# Design review: a minibinder against a SocA-like Panacea domain

The target was an antitoxin SocA-like Panacea domain-containing protein, and the sequence used may represent just one domain of it. The modelled site spanned several helices and their adjoining loops, with a mix of aromatic, aliphatic and charged side chains.

Target sequence: MHDARNIANILVRKAAEDGNTLTPMQLLKLVYIAHGWMLGLYGVPLIRNPIQAWKFGPVIPVLYYSIRQFRDNPVVGEIACEQNDPDLVLVETNLLEQIYAQYGGKSGIALSNLTHKEGSPWDRVFDEERYGVVIPNDIIQEHYAQLAE

The binder had 70 residues, with two helices joined by a long loop.

Starting sequence: MENLSPPERDEEEFAEDFELLYAKARARGLSTDDNDDNADDSPTGLSDSEIPKAIVELFRERNGDLALSR

Computed backbone of the complex, before any changes:
Amino acid sequence: MHDARNIANILVRKAAEDGNTLTPMQLLKLVYIAHGWMLGLYGVPLIRNPIQAWKFGPVIPVLYYSIRQFRDNPVVGEIACEQNDPDLVLVETNLLEQIYAQYGGKSGIALSNLTHKEGSPWDRVFDEERYGVVIPNDIIQEHYAQLAE
Amino acid sequence: MENLSPPERDEEEFAEDFELLYAKARARGLSTDDNDDNADDSPTGLSDSEIPKAIVELFRERNGDLALSR
């Protein structure tokens, strides 16, 4: 398992290789989607950090707090993370390449809409009257495993 | 709100940022209500419903078999 900030840094570097950038909204959703597919395909989490259901979709708070200073601008520079994560294994590296290739060009708005659709893991737990509601990994896994069928 | 804790204020600030982004996208005529299978925003040209198939295809290649077809 990895810290979401370390996964986000990998995605920023992949975008830079293409001459592109990623905004905070894009990064938050891309890391979530990668985590969802890791659960759905391999039955194991990609990130160790909790994912919460906020008004406009899933958010990883530890990542948000590290990048919110950029607002709607590109994230520039390396996201600081004190966690000494192990190296990515091949399946994780290949998954992140596919997540970036398939989703990385989508706007933050499009990614937000995709991840807070009716029937999504977010929709199953979201509560307008509560803050900090965690989206359980088993709900995320069920959704992405169904997409994999 | 006046009684929100710092984490709760963070959720409201995120929502405000999203709404500003949404308003900017609408002003420029970009798609903001994409519930359709639309390939226009995809870097690979695949629609949202086609992307899962592409990802699963890679997974099947890694396993050397069509194990997911069961």
């Amino acid at each position: 398992m990895h810290d979401a900030r370390n996964i986000a840094n990998i995605l920023v570097r992949k975008a830079a290789e293409d001459g592109n950038t990623l905004t905070p909204m894009q990064l938050l959703k891309l890391v979530y989607i990668a985590h969802g597919w890791m659960l759905g395909l391999y039955g194991v989490p990609l990130i160790r950090n909790p994912i919460q259901a906020w008004k406009f979709g899933p958010v990883i708070p530890v990542l948000y707090y590290s990048i919110r200073q950029f607002r709607d601008n590109p994230v520039v520079g390396e996201i600081a993370c004190e966690q000494n994560d192990p190296d990515l294994v091949l399946v994780e590296t290949n998954l992140l390449e596919q997540i970036y290739a398939q989703y990385g060009g989508k706007s933050g708005i499009a990614l937000s809409n995709l991840t807070h659709k009716e029937g999504s893991p977010w929709d199953r737990v979201f509560d307008e009257e509560r803050y900090g509601v965690v989206i359980p990994n088993d709900i995320i896994q069920e959704h992405y495993a169904q997409l994999a069928e | 709100m006046e009684n929100l804790s710092p984490p709760e204020r963070d959720e409201e600030e995120f929502a405000e940022d999203f709404e500003l982004l949404y308003a900017k996208a609408r002003a420029r005529g970009l798609s903001t209500d994409d519930n359709d299978d639309n390939a226009d925003d995809s870097p690979t040209g695949l629609s949202d419903s086609e992307i899962p198939k592409a990802i699963v295809e890679l997974f099947r290649e890694r396993n050397g078999d069509l194990a997911l077809s069961r």

All structures were predicted, and all binding outcomes were computed from them rather than measured. Each round made one or more replacements in the incumbent, the best binder up to that point.

## The two helical faces

In round 1, D48F gave a predicted interface that was likely better than the starting design's. With Asp48 in its second helix, the binder could not be placed reliably on the target. Phe48 settled against the target's Tyr103, Lys106, Ala110, Leu111 and Leu114, a largely nonpolar patch that probably suited a ring better than a carboxylate. D48F was carried forward.

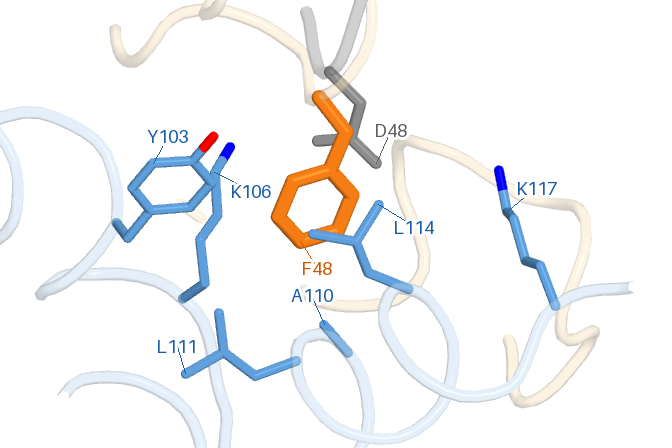
D48F beside target Tyr103, Lys106, Ala110, Leu111 and Leu114, with the old side chain gray, the new one orange and target residues blue. Each close-up shows one of several predicted models, with close polar atoms joined by dashes; the text goes by what most predictions agree on, which may be fewer bonds.

With F14W installed in round 2, the design was predicted to be an equivalent binder. Phe14, in the first helix, lay against target Met25, Leu28, Trp54, Val59 and Tyr64. Tryptophan kept those partners, reached target Lys29 and hydrogen-bonded to the backbone of target Lys55. The larger ring seemed to fit without adding a net benefit, and Phe14 stayed.

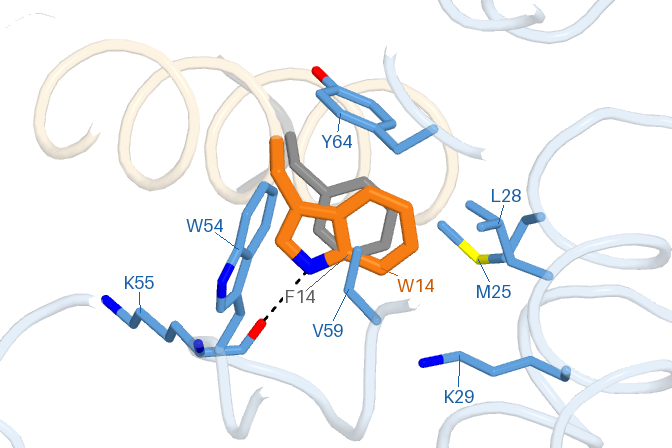
F14W among target Met25, Leu28, Lys29, Trp54, Lys55, Val59 and Tyr64.

With F14A and F48V applied together in round 3, predicted binding was reduced. Both phenylalanines had occupied nonpolar patches, and with smaller side chains the binder had no dependable placement. Lost hydrophobic burial was a plausible cause, though neither replacement could be blamed individually. Both were dropped.

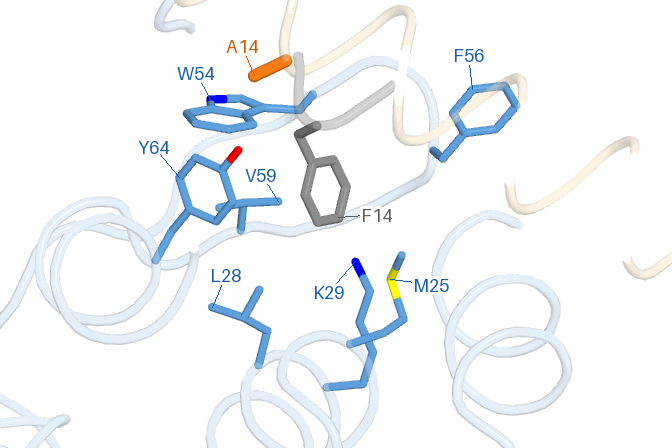
F14A, with the variant laid onto the earlier pose, near target Met25, Leu28, Trp54, Val59 and Tyr64.

N63F, in round 4, improved modelled binding. Asn63 in the second helix had made no consistent contact, whereas Phe63 rested on target Leu90, Val91 and Asn94. Covering this surface apparently outweighed the loss of a salt bridge between binder Glu13 and target Arg68. The variant became the incumbent.

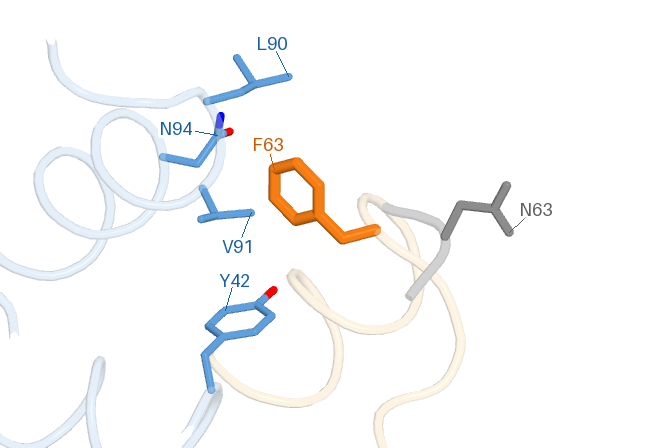
N63F beside target Tyr42, Leu90, Val91 and Asn94.

## The loops and the surface around target Arg71

The predicted interface for D34P, in round 5, was about equal to the incumbent's. Asp34 in the long loop had only grazed target Asn113, while proline lay against Asn113, His116 and Lys117. Elsewhere, binder Glu13 regained its salt bridge and binder Phe14 lost contact with target Leu28. These shifts may have offset one another, and the incumbent stood.

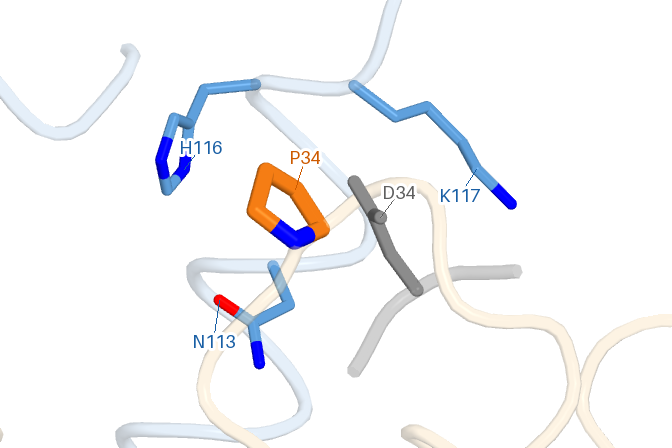
D34P, with the old binder laid onto the new pose, near target Asn113, His116 and Lys117.

With D41L installed in round 6, the design was expected to bind about as well as before. Aspartate and leucine at this loop position both merely brushed target Lys106, so the added hydrophobic bulk presumably had little to cover. The incumbent was unchanged.

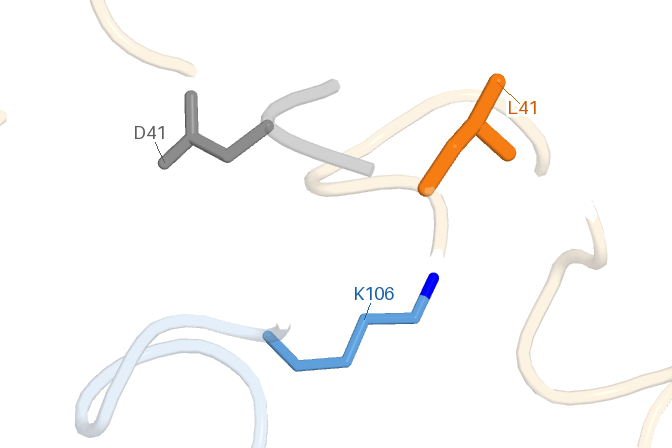
D41L, with the old binder laid onto the new pose, near target Lys106.

With D17L applied in round 7, predicted binding was enhanced. Asp17 in the first helix had formed a salt bridge with target Arg71. Leucine gave up that charge pairing but still leaned on Arg71 and added target Met25 and Asp72. Binder Glu13 also gained a hydrogen bond to target Tyr64 and a salt bridge to Arg68. Broader packing and these neighboring bonds probably repaid the loss, and D17L was kept.

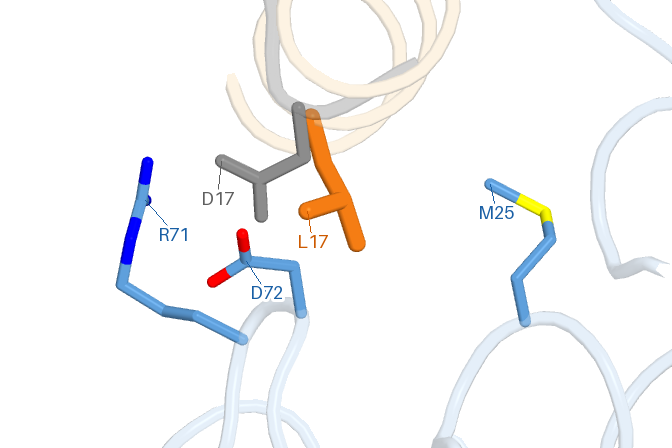
D17L beside target Met25, Arg71 and Asp72.

Round 8 combined D41L with L68P, and the pair improved computed binding. Leu41 still only skimmed target Lys106. Near the binder's C-terminus, Pro68 lightly touched target Leu41 and Tyr42, where Leu68 had lacked a stable partner. New hydrogen bonds joined the backbone of binder Ala39 to target Lys106, and binder Asp40 to target Ser107, suggesting a better-seated loop. D41L had been neutral on an earlier incumbent, but L68P was never tried alone, so the credit belonged to the pair. Both were carried forward.

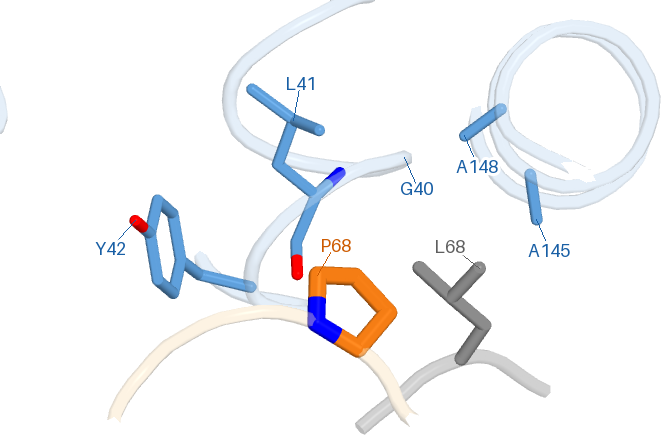
L68P near target Gly40, Leu41, Tyr42, Ala145 and Ala148.

## The middle of each helix

In round 9, the predicted interface for E13G was likely worse than the incumbent's. Glu13 had bonded to target Tyr64 and Arg68, whereas glycine scarcely reached Tyr64. Two of the binder loop's recent hydrogen bonds also disappeared. Removing the carboxylate probably mattered, and glycine may also have loosened the helix. Glu13 was retained.

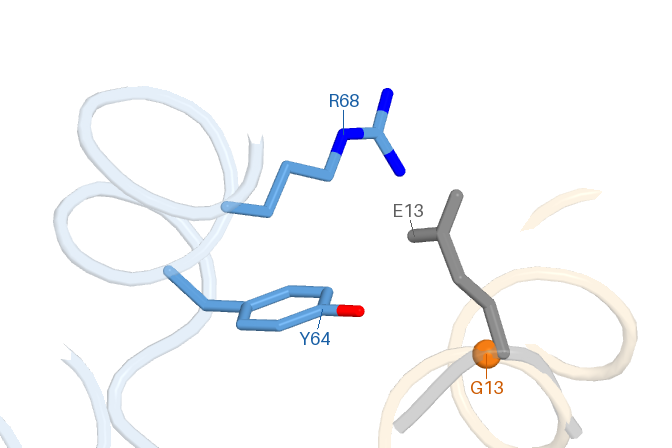
E13G beside target Tyr64 and Arg68.

With F14V installed in round 10, the design was predicted to be a far inferior binder. Valine held on to target Trp54 and Tyr64 but lost Met25 and Val59. Binder Leu17, Phe18 and Leu20 each lost a contact too, and new loop contacts did not compensate. Since tryptophan had been tolerated, this pocket appeared to need a large, perhaps aromatic, side chain. F14V was discarded.

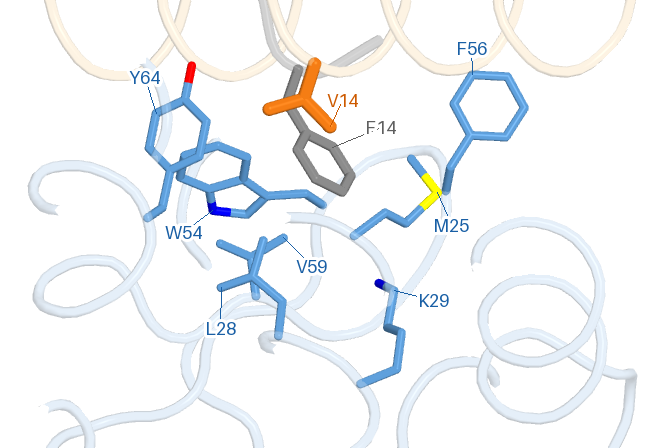
F14V among target Met25, Leu28, Trp54, Val59 and Tyr64.

With I55T applied in round 11, modelled binding was sharply reduced. Ile55 in the second helix had rested against target Trp37, and the threonine variant had no reliable bound arrangement. A smaller side chain bearing a hydroxyl probably suited this nonpolar contact poorly, although an effect on the binder's own fold was also possible. Ile55 stayed.

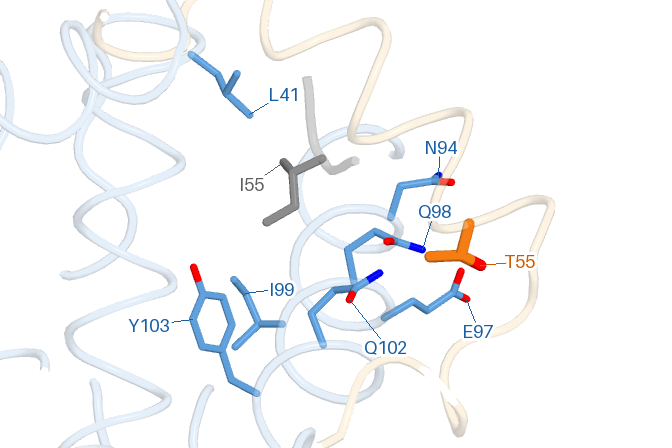
I55T, with the variant laid onto the earlier pose, near target Leu41, Gln98, Ile99, Gln102 and Tyr103.

## The ends of the first helix

K24H, in round 12, left predicted binding essentially where it was. The salt bridge from Lys24 to target Asp72 became a hydrogen bond from histidine, suggesting that either polar partner could serve this carboxylate. The incumbent kept lysine.

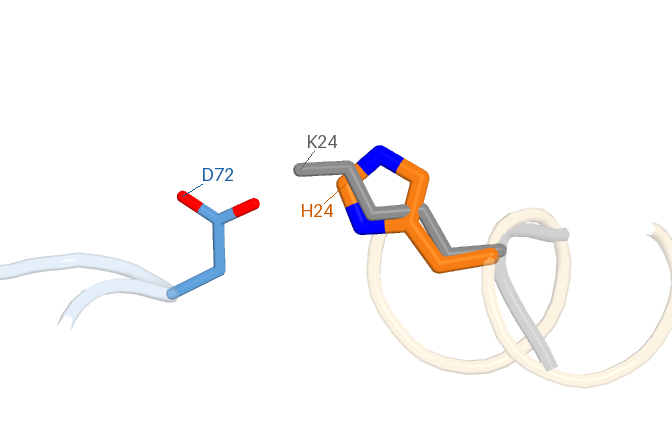
K24H beside target Asp72.

The predicted interface for E8V, in round 13, was far worse than the incumbent's. Glu8 had lain against target Tyr131, and with valine the binder's placement became uncertain. That contact alone did not explain so large a drop. Glutamate generally suits the start of a helix better than branched valine does, which may have contributed. E8V was rejected.

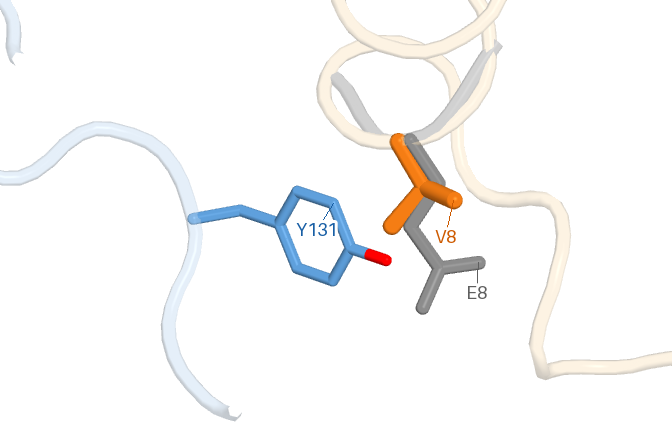
E8V beside target Tyr131.

With A25H installed in round 14, the design was expected to be a weaker binder. Ala25 had just reached target Ile109, and histidine made similarly faint contact with target Ser107. Despite gains elsewhere, binder Leu20 lost target Asp72, and binder Ala39 lost its bond to target Lys106. The extra bulk may have shifted the fit, and alanine remained.

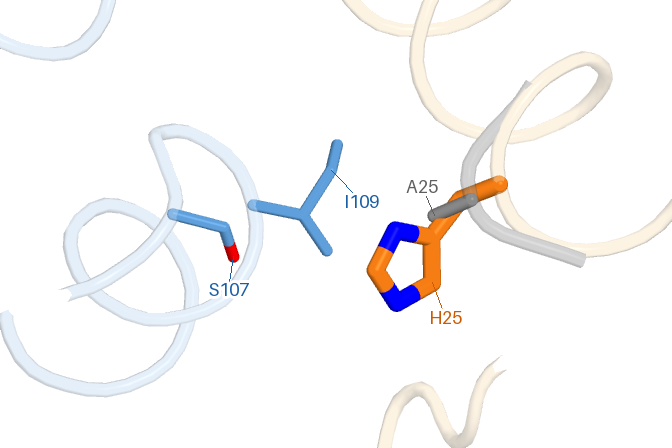
A25H near target Ser107 and Ile109.

## The surfaces around target Tyr42 and Asn113

With F59M applied in round 15, predicted binding was maintained. Phe59 in the second helix had covered target Leu41, Tyr42, Asn94, Leu95 and Gln98. Methionine exchanged Gln98 for Val91 and kept the rest, so a flexible hydrophobic chain seemed able to stand in for the ring. The incumbent kept Phe59.

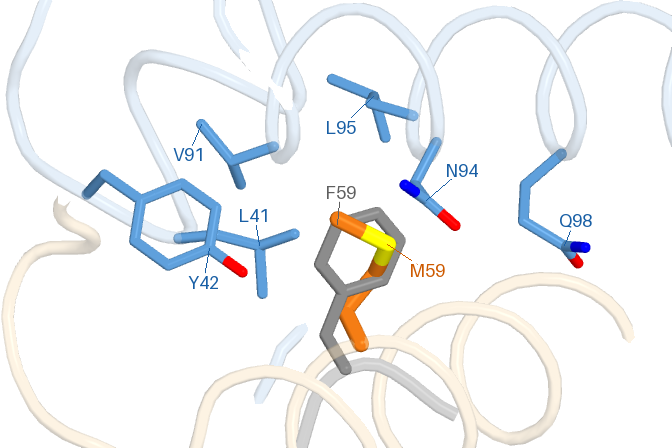
F59M among target Leu41, Tyr42, Val91, Asn94, Leu95 and Gln98.

D34P, tried again in round 16, improved predicted binding. Aspartate and proline both sat against target Asn113, and the only added contact was between binder Leu66 and target Leu41, so the local contacts did not explain the gain. Proline may have stiffened a loop conformation that had become more useful since its neutral showing in round 5. The replacement was kept.

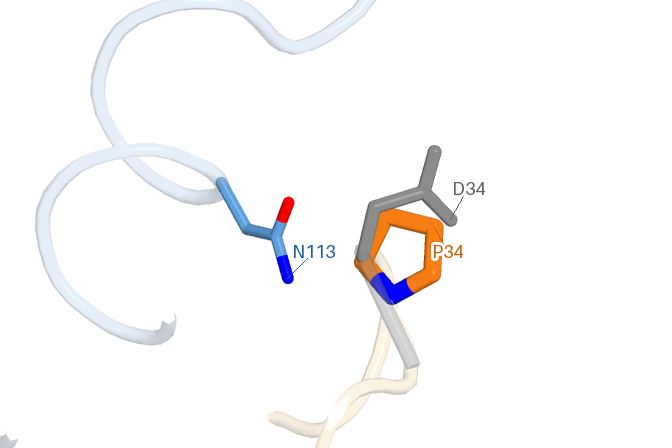
D34P beside target Asn113.

## The whole interface

The best design carried D17L, D34P, D41L, D48F, N63F and L68P. Its interface was confidently modelled, and its predicted binding was far better than that of the start.

Final sequence: MENLSPPERDEEEFAELFELLYAKARARGLSTDPNDDNADLSPTGLSFSEIPKAIVELFRERFGDLAPSR

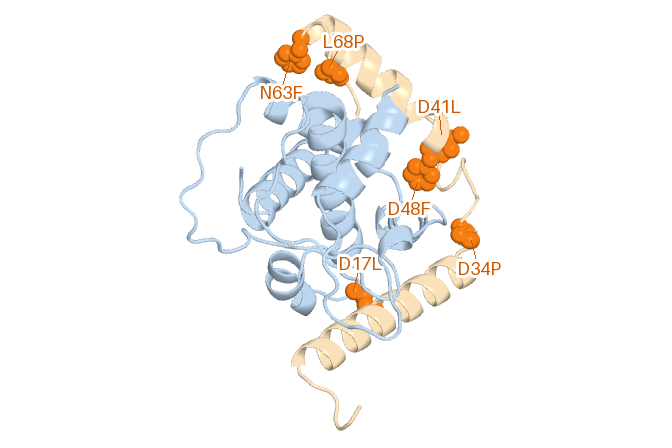
The final complex, with the target pale blue, the binder pale orange and side chains that differ from the start as orange spheres.

The predictions favored substantial hydrophobic side chains on both binder helices. On the first, that meant phenylalanine or tryptophan at position 14, facing target Met25, Trp54, Val59 and Tyr64, and leucine at 17. On the second, it meant phenylalanine at 48 for the patch around target Tyr103 and Leu111, isoleucine at 55 against Trp37, phenylalanine or methionine at 59, and phenylalanine at 63 over target Leu90 and Val91.

Around those anchors, the predictions favored glutamate at binder positions 8 and 13, a hydrogen-bond donor at 24 for target Asp72, and a small residue at 25. Binder Leu41 and Pro68 were favored as a pair, and Pro34 only in the later background, so neutral loop replacements could merit a second try. The models argued against shrinking the aromatic anchors, putting threonine at 55, exchanging Glu8 for valine or Glu13 for glycine, and adding bulk at 25.